Editing an antibody against a Piscirickettsiaceae protein

The target was the NADH:ubiquinone oxidoreductase intermediate-associated protein 30 domain-containing protein from Piscirickettsiaceae.

Target sequence: MSHELHELYNQDFNKPAQWRFVSDGVMGGQSQGKVTLAERNESGCSCLEGQVSLANNGGFIQMQLDLQAFNDGEVYNAQGFDGLYLEVLGNSQEYSVHLRTTQLWLPWQSFRQSFKVTPQWQRIYLPFTDFESYKTFAKLDVHKLKRLGLLAIGREFEADVCVRSLGFYKNKTISV

Starting antibody Fv, numbered sequentially along each chain: VH: QVQLVQSGAEVKKPGESVKVSCKASGYTFTDYFMHWVRQAPGQGLEWMGWIIPGNGDTQYNEKFKGRVTITADKSTSTAYMELSSLRSEDTAVYYCARQREDDTYWGQGTTVTVSS VL: DIQMTQSPSSLSASVGDRVTITCKASQNIGKYLAWYQQKPGKAPKLLISSASTLASGVPSRFSGSGSGTDFTLTISSLQPEDFATYFCQQSFTPTYTFGQGTKVEIK

All structures and binding outcomes here are computational predictions, and none has been measured.

The first trial made light-chain Y96I, replacing a tyrosine that rested against target W108. The edit likely made the binder neither tighter nor looser than the starting design, which remained the reference, the best design so far. Isoleucine made no steady contact, suggesting that the tyrosine's contribution was dispensable.

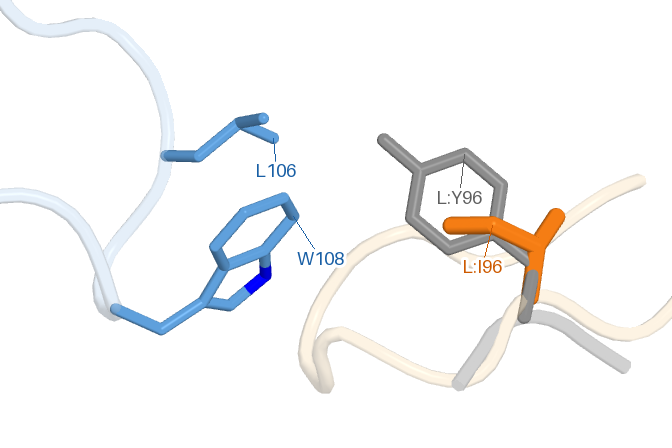
Light-chain Y96I near target L106 and W108, with the old side chain gray, the new one orange and target residues blue. The close-ups each come from a single predicted structure, whose polar contacts are dashed; the discussion ignores those that don't recur across predictions.

Trial 2 made light-chain Y32R+Y96F, changing tyrosines that touched target P107 and W108, respectively. With both in place, the binder was predicted to fall far short of the reference. It could not be placed reliably on the target, and neither edit could be blamed alone.

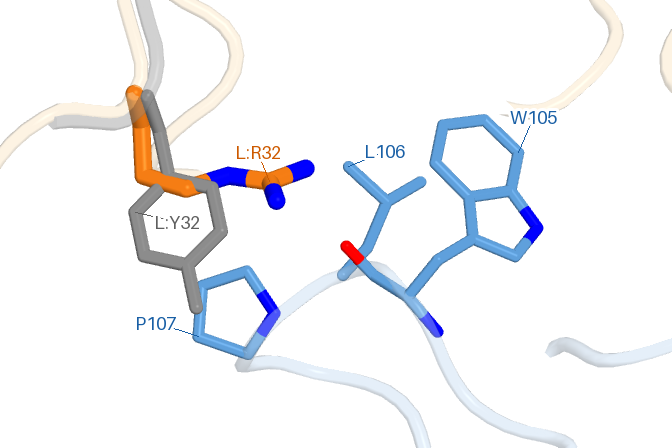
Light-chain Y32R, overlaid on the reference pose, near target W105, L106 and P107.

In trial 3, heavy-chain R100Y replaced an arginine lying against target F137. The edit was predicted to weaken binding greatly. No dependable pose emerged, so the cause was unclear, though a rigid ring may fit poorly where a flexible, charged side chain sat.

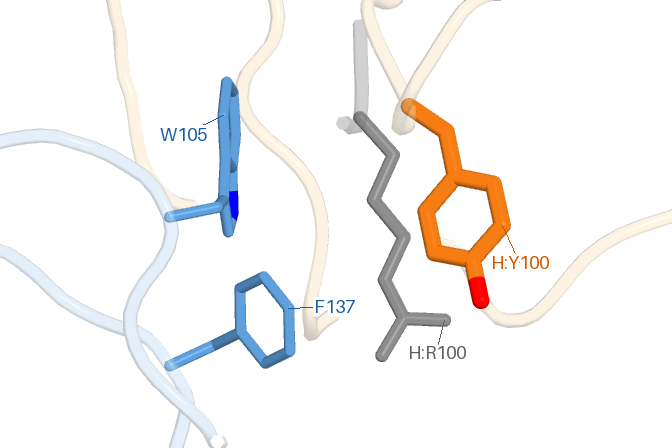
Heavy-chain R100Y, overlaid on the reference pose, near target W105 and F137.

Trial 4 combined heavy-chain I52Y + light-chain F92I. The isoleucine had touched target K135, T136 and F137, and the phenylalanine target V26 and P107. The pair sharply reduced predicted affinity and left the pose uncertain. Added bulk at one patch or a lost ring at the other could have spoiled the fit.

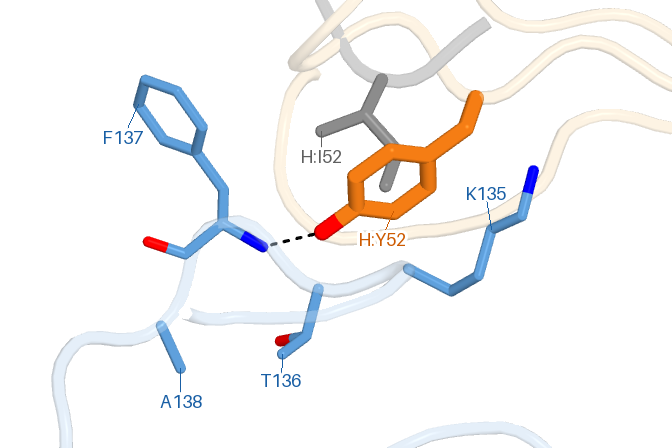
Heavy-chain I52Y near target K135, T136 and F137.

Trial 5 made light-chain T93S, at a residue whose backbone hydrogen-bonded to target W108. The computed result was essentially no change in affinity, and the edit was not kept. Serine preserved the bond, plausibly because a backbone interaction does not need threonine's methyl group.

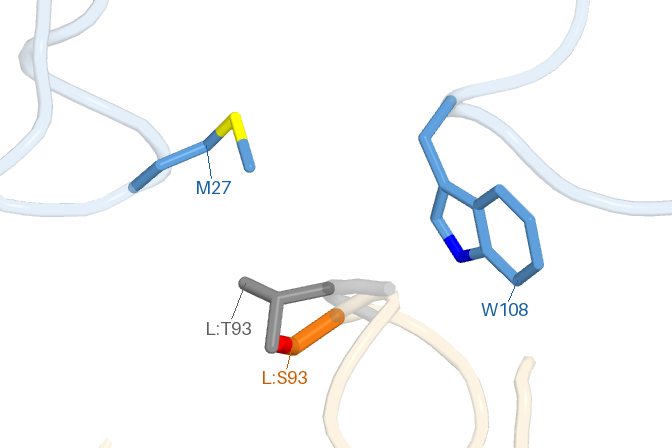
Light-chain T93S near target M27 and W108.

Trial 6 paired heavy-chain T30N + light-chain Y96F, where threonine had grazed target F137 and tyrosine had met target W108. The pair was predicted to make a tighter binder and became the reference. Asparagine still only grazed, and phenylalanine kept the tryptophan contact. Shedding a hydroxyl may suit that nonpolar neighbor, but the contacts did not explain the gain or show which edit supplied it.

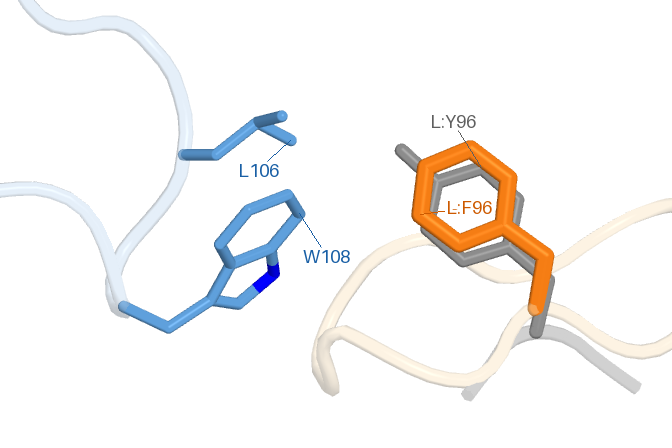
Light-chain Y96F near target L106 and W108.

In trial 7, light-chain Y32K replaced a ring that now lay against target L106 and P107. With lysine in place, the modelled binder badly underperformed the reference and had no convincing pose. A flexible, charged side chain is probably a poor substitute for a flat ring against leucine and proline.

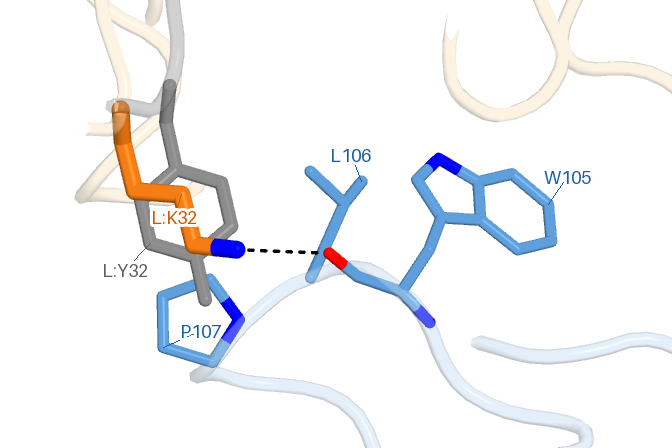
Light-chain Y32K near target W105, L106 and P107.

Trial 8 made light-chain T93S+F96L, at residues that met target W108 through a backbone hydrogen bond and a ring, respectively. The pair was predicted to weaken binding. Serine kept the bond, but leucine hardly reached the tryptophan. Light-chain F92 gained contact with target M27, while light-chain P94 lost target K135. Since T93S had been neutral earlier, the missing ring was the likelier cause, although the neutral Y96I trial argued against a strict need for one.

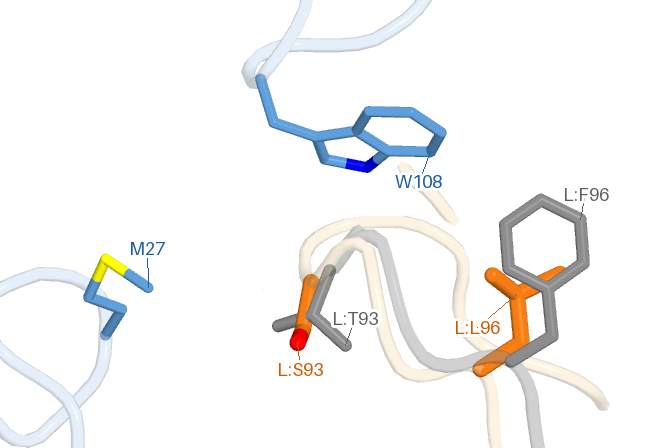
Light-chain T93S+F96L near target M27 and W108.

Trial 9, light-chain S91K+T93W, changed two residues whose backbones hydrogen-bonded to target W108. These edits greatly reduced predicted affinity. The new contacts could not be established, but larger side chains may have kept this loop, CDR-L3, from bringing its backbone close to the tryptophan.

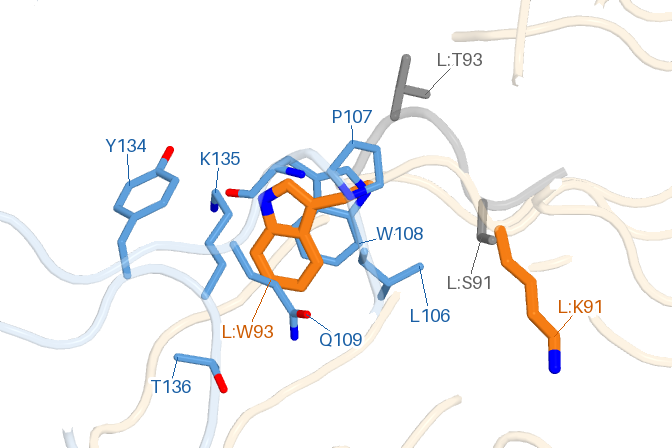
Light-chain S91K+T93W, overlaid on the reference pose, near target L106 to Q109 and Y134 to T136.

In trial 10, light-chain Y32P replaced the tyrosine beside target L106 and P107. The computed result was a large loss in affinity. Proline reached only P107, and both heavy-chain Q59 and light-chain P94 lost contact with target K135. Proline offers less surface and constrains the backbone, so it may have shifted the wider interface.

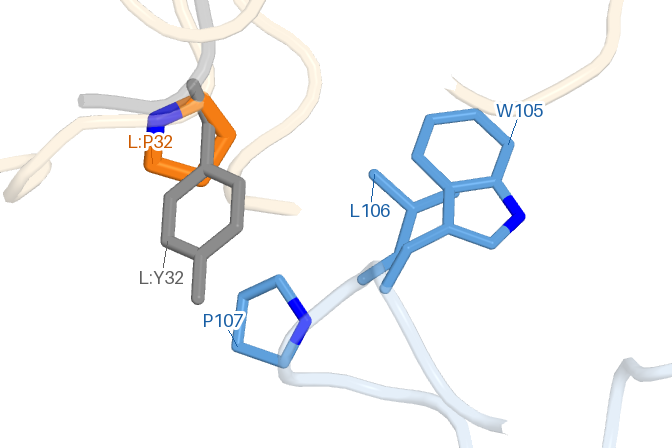
Light-chain Y32P near target W105, L106 and P107.

Trial 11 combined heavy-chain F33W + light-chain Y32W. The phenylalanine had nestled against target W105, L106 and W108, and the tyrosine against target L106 and P107. The prediction was a much looser binder, with no trustworthy pose. Both positions stayed aromatic, suggesting that size or shape mattered at one or both.

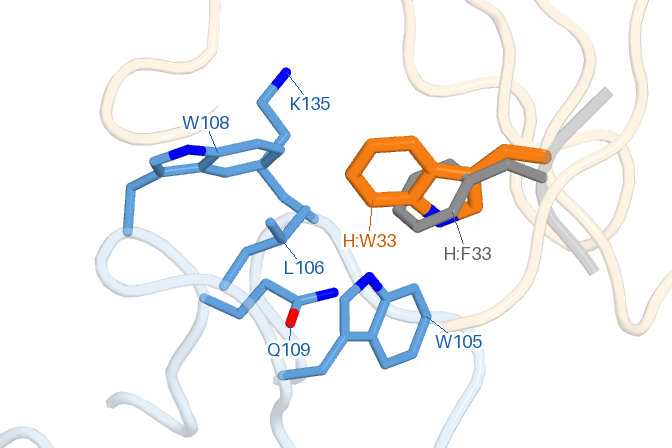
Heavy-chain F33W near target W105, L106 and W108.

Trial 12 made heavy-chain E101W + light-chain S91F. The glutamate had touched target W105, and the serine's backbone had bonded to target W108. With both edits in place, the binder was predicted to trail the reference by far. Its placement was unresolved, and either new ring might have crowded the target's tryptophan loop.

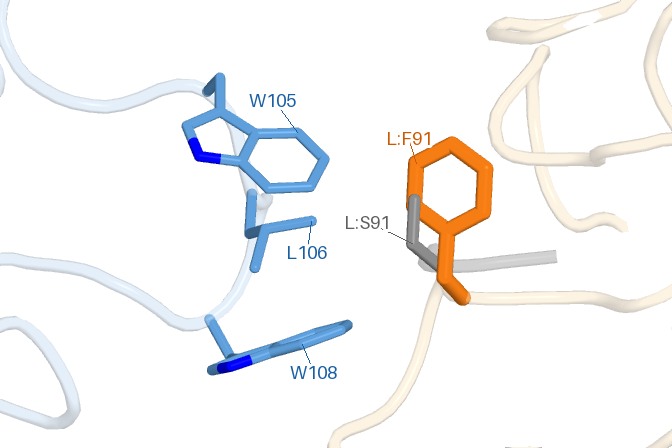
Light-chain S91F near target W105, L106 and W108.

In trial 13, heavy-chain D31A replaced an aspartate that only brushed target F137. The edit was predicted to strengthen binding and was carried into the reference. Alanine also made little contact, but heavy-chain N30 now settled against target F137, and heavy-chain D57 lay against target K135 and hydrogen-bonded to its backbone. Meanwhile, heavy-chain Q59 and light-chain P94 lost target K135, and heavy-chain R100 lost target F137. Removing a charge beside a nonpolar ring may have helped the surrounding loops reseat.

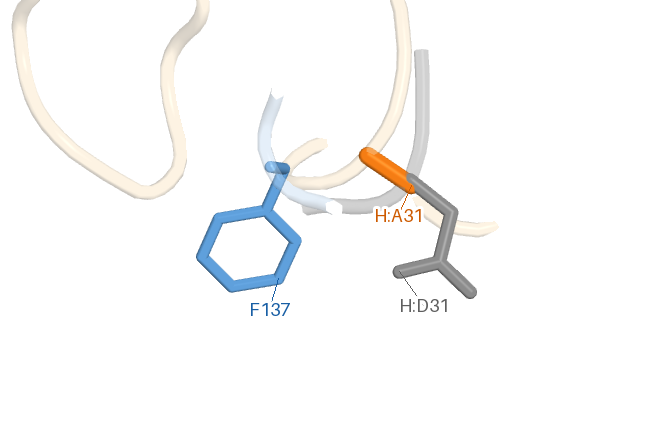
Heavy-chain D31A near target F137.

Trial 14 made light-chain P94D, replacing a proline that leaned on target W108. The edit reduced predicted affinity. Aspartate kept that contact and formed a salt bridge with target K135, but heavy-chain D57 no longer lay against the lysine. The new charge pair may not have repaid the loss of proline's rigidity or the cost of stripping water from aspartate.

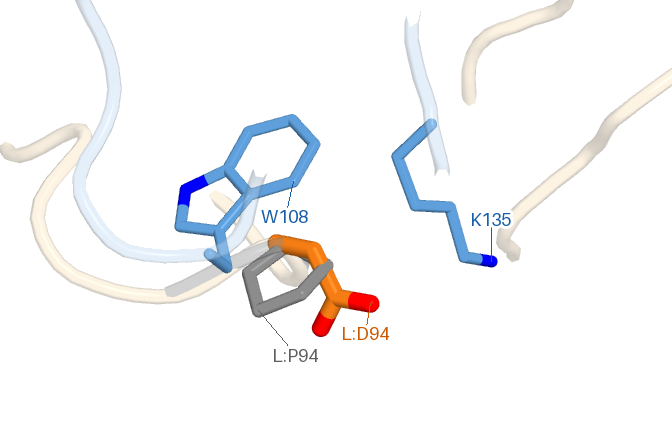
Light-chain P94D near target W108 and K135.

In trial 15, heavy-chain E101D shortened the glutamate resting on target W105. The computed result was a steep loss in affinity. Aspartate still touched the tryptophan and even added a hydrogen bond, so the contacts did not explain the drop.

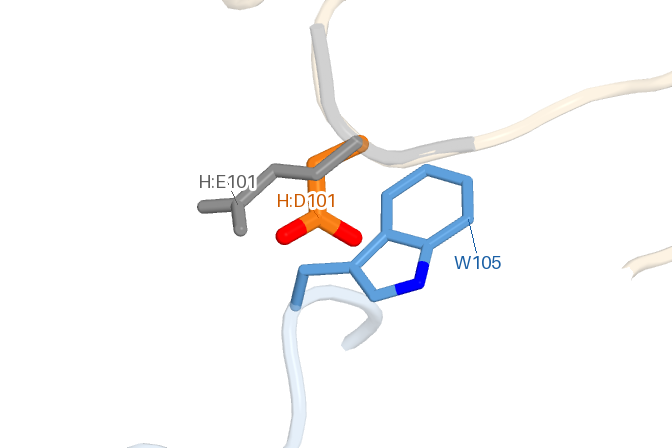
Heavy-chain E101D near target W105.

The best design overall came from trial 13 and was predicted to bind better than the start, with moderate confidence in its modelled interface. It carried heavy-chain T30N+D31A and light-chain Y96F.

Final sequence: VH: QVQLVQSGAEVKKPGESVKVSCKASGYTFNAYFMHWVRQAPGQGLEWMGWIIPGNGDTQYNEKFKGRVTITADKSTSTAYMELSSLRSEDTAVYYCARQREDDTYWGQGTTVTVSS VL: DIQMTQSPSSLSASVGDRVTITCKASQNIGKYLAWYQQKPGKAPKLLISSASTLASGVPSRFSGSGSGTDFTLTISSLQPEDFATYFCQQSFTPTFTFGQGTKVEIK

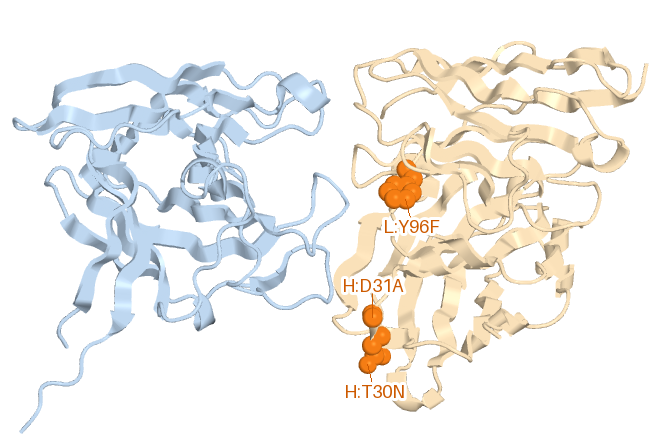
The final complex, with the target pale blue, the binder pale orange, and heavy-chain T30N+D31A and light-chain Y96F as orange spheres.

The predictions favored a close fit around two target loop segments, W105 to W108 and K135 to F137. At the first, that meant keeping the rings of light-chain Y32 and heavy-chain F33, glutamate at heavy-chain 101, proline at light-chain 94, and small residues at light-chain 91 and 93, whose backbones bonded to target W108. Light-chain F92 and F96 added ring contacts. The preferences at heavy-chain 33 and light-chain 91 and 92, and for F96 over tyrosine, rested only on paired edits.

At the second segment, the favored design used heavy-chain W50 and I52 for nonpolar contact and heavy-chain N55, D57 and T58 for hydrogen bonds. Near target F137, the predictions preferred alanine to aspartate at heavy-chain 31 and arginine to tyrosine at heavy-chain 100. They disfavored every variant that replaced light-chain Y32 or added bulk at the central contacts, and an extra salt bridge or hydrogen bond was no guarantee of better predicted binding.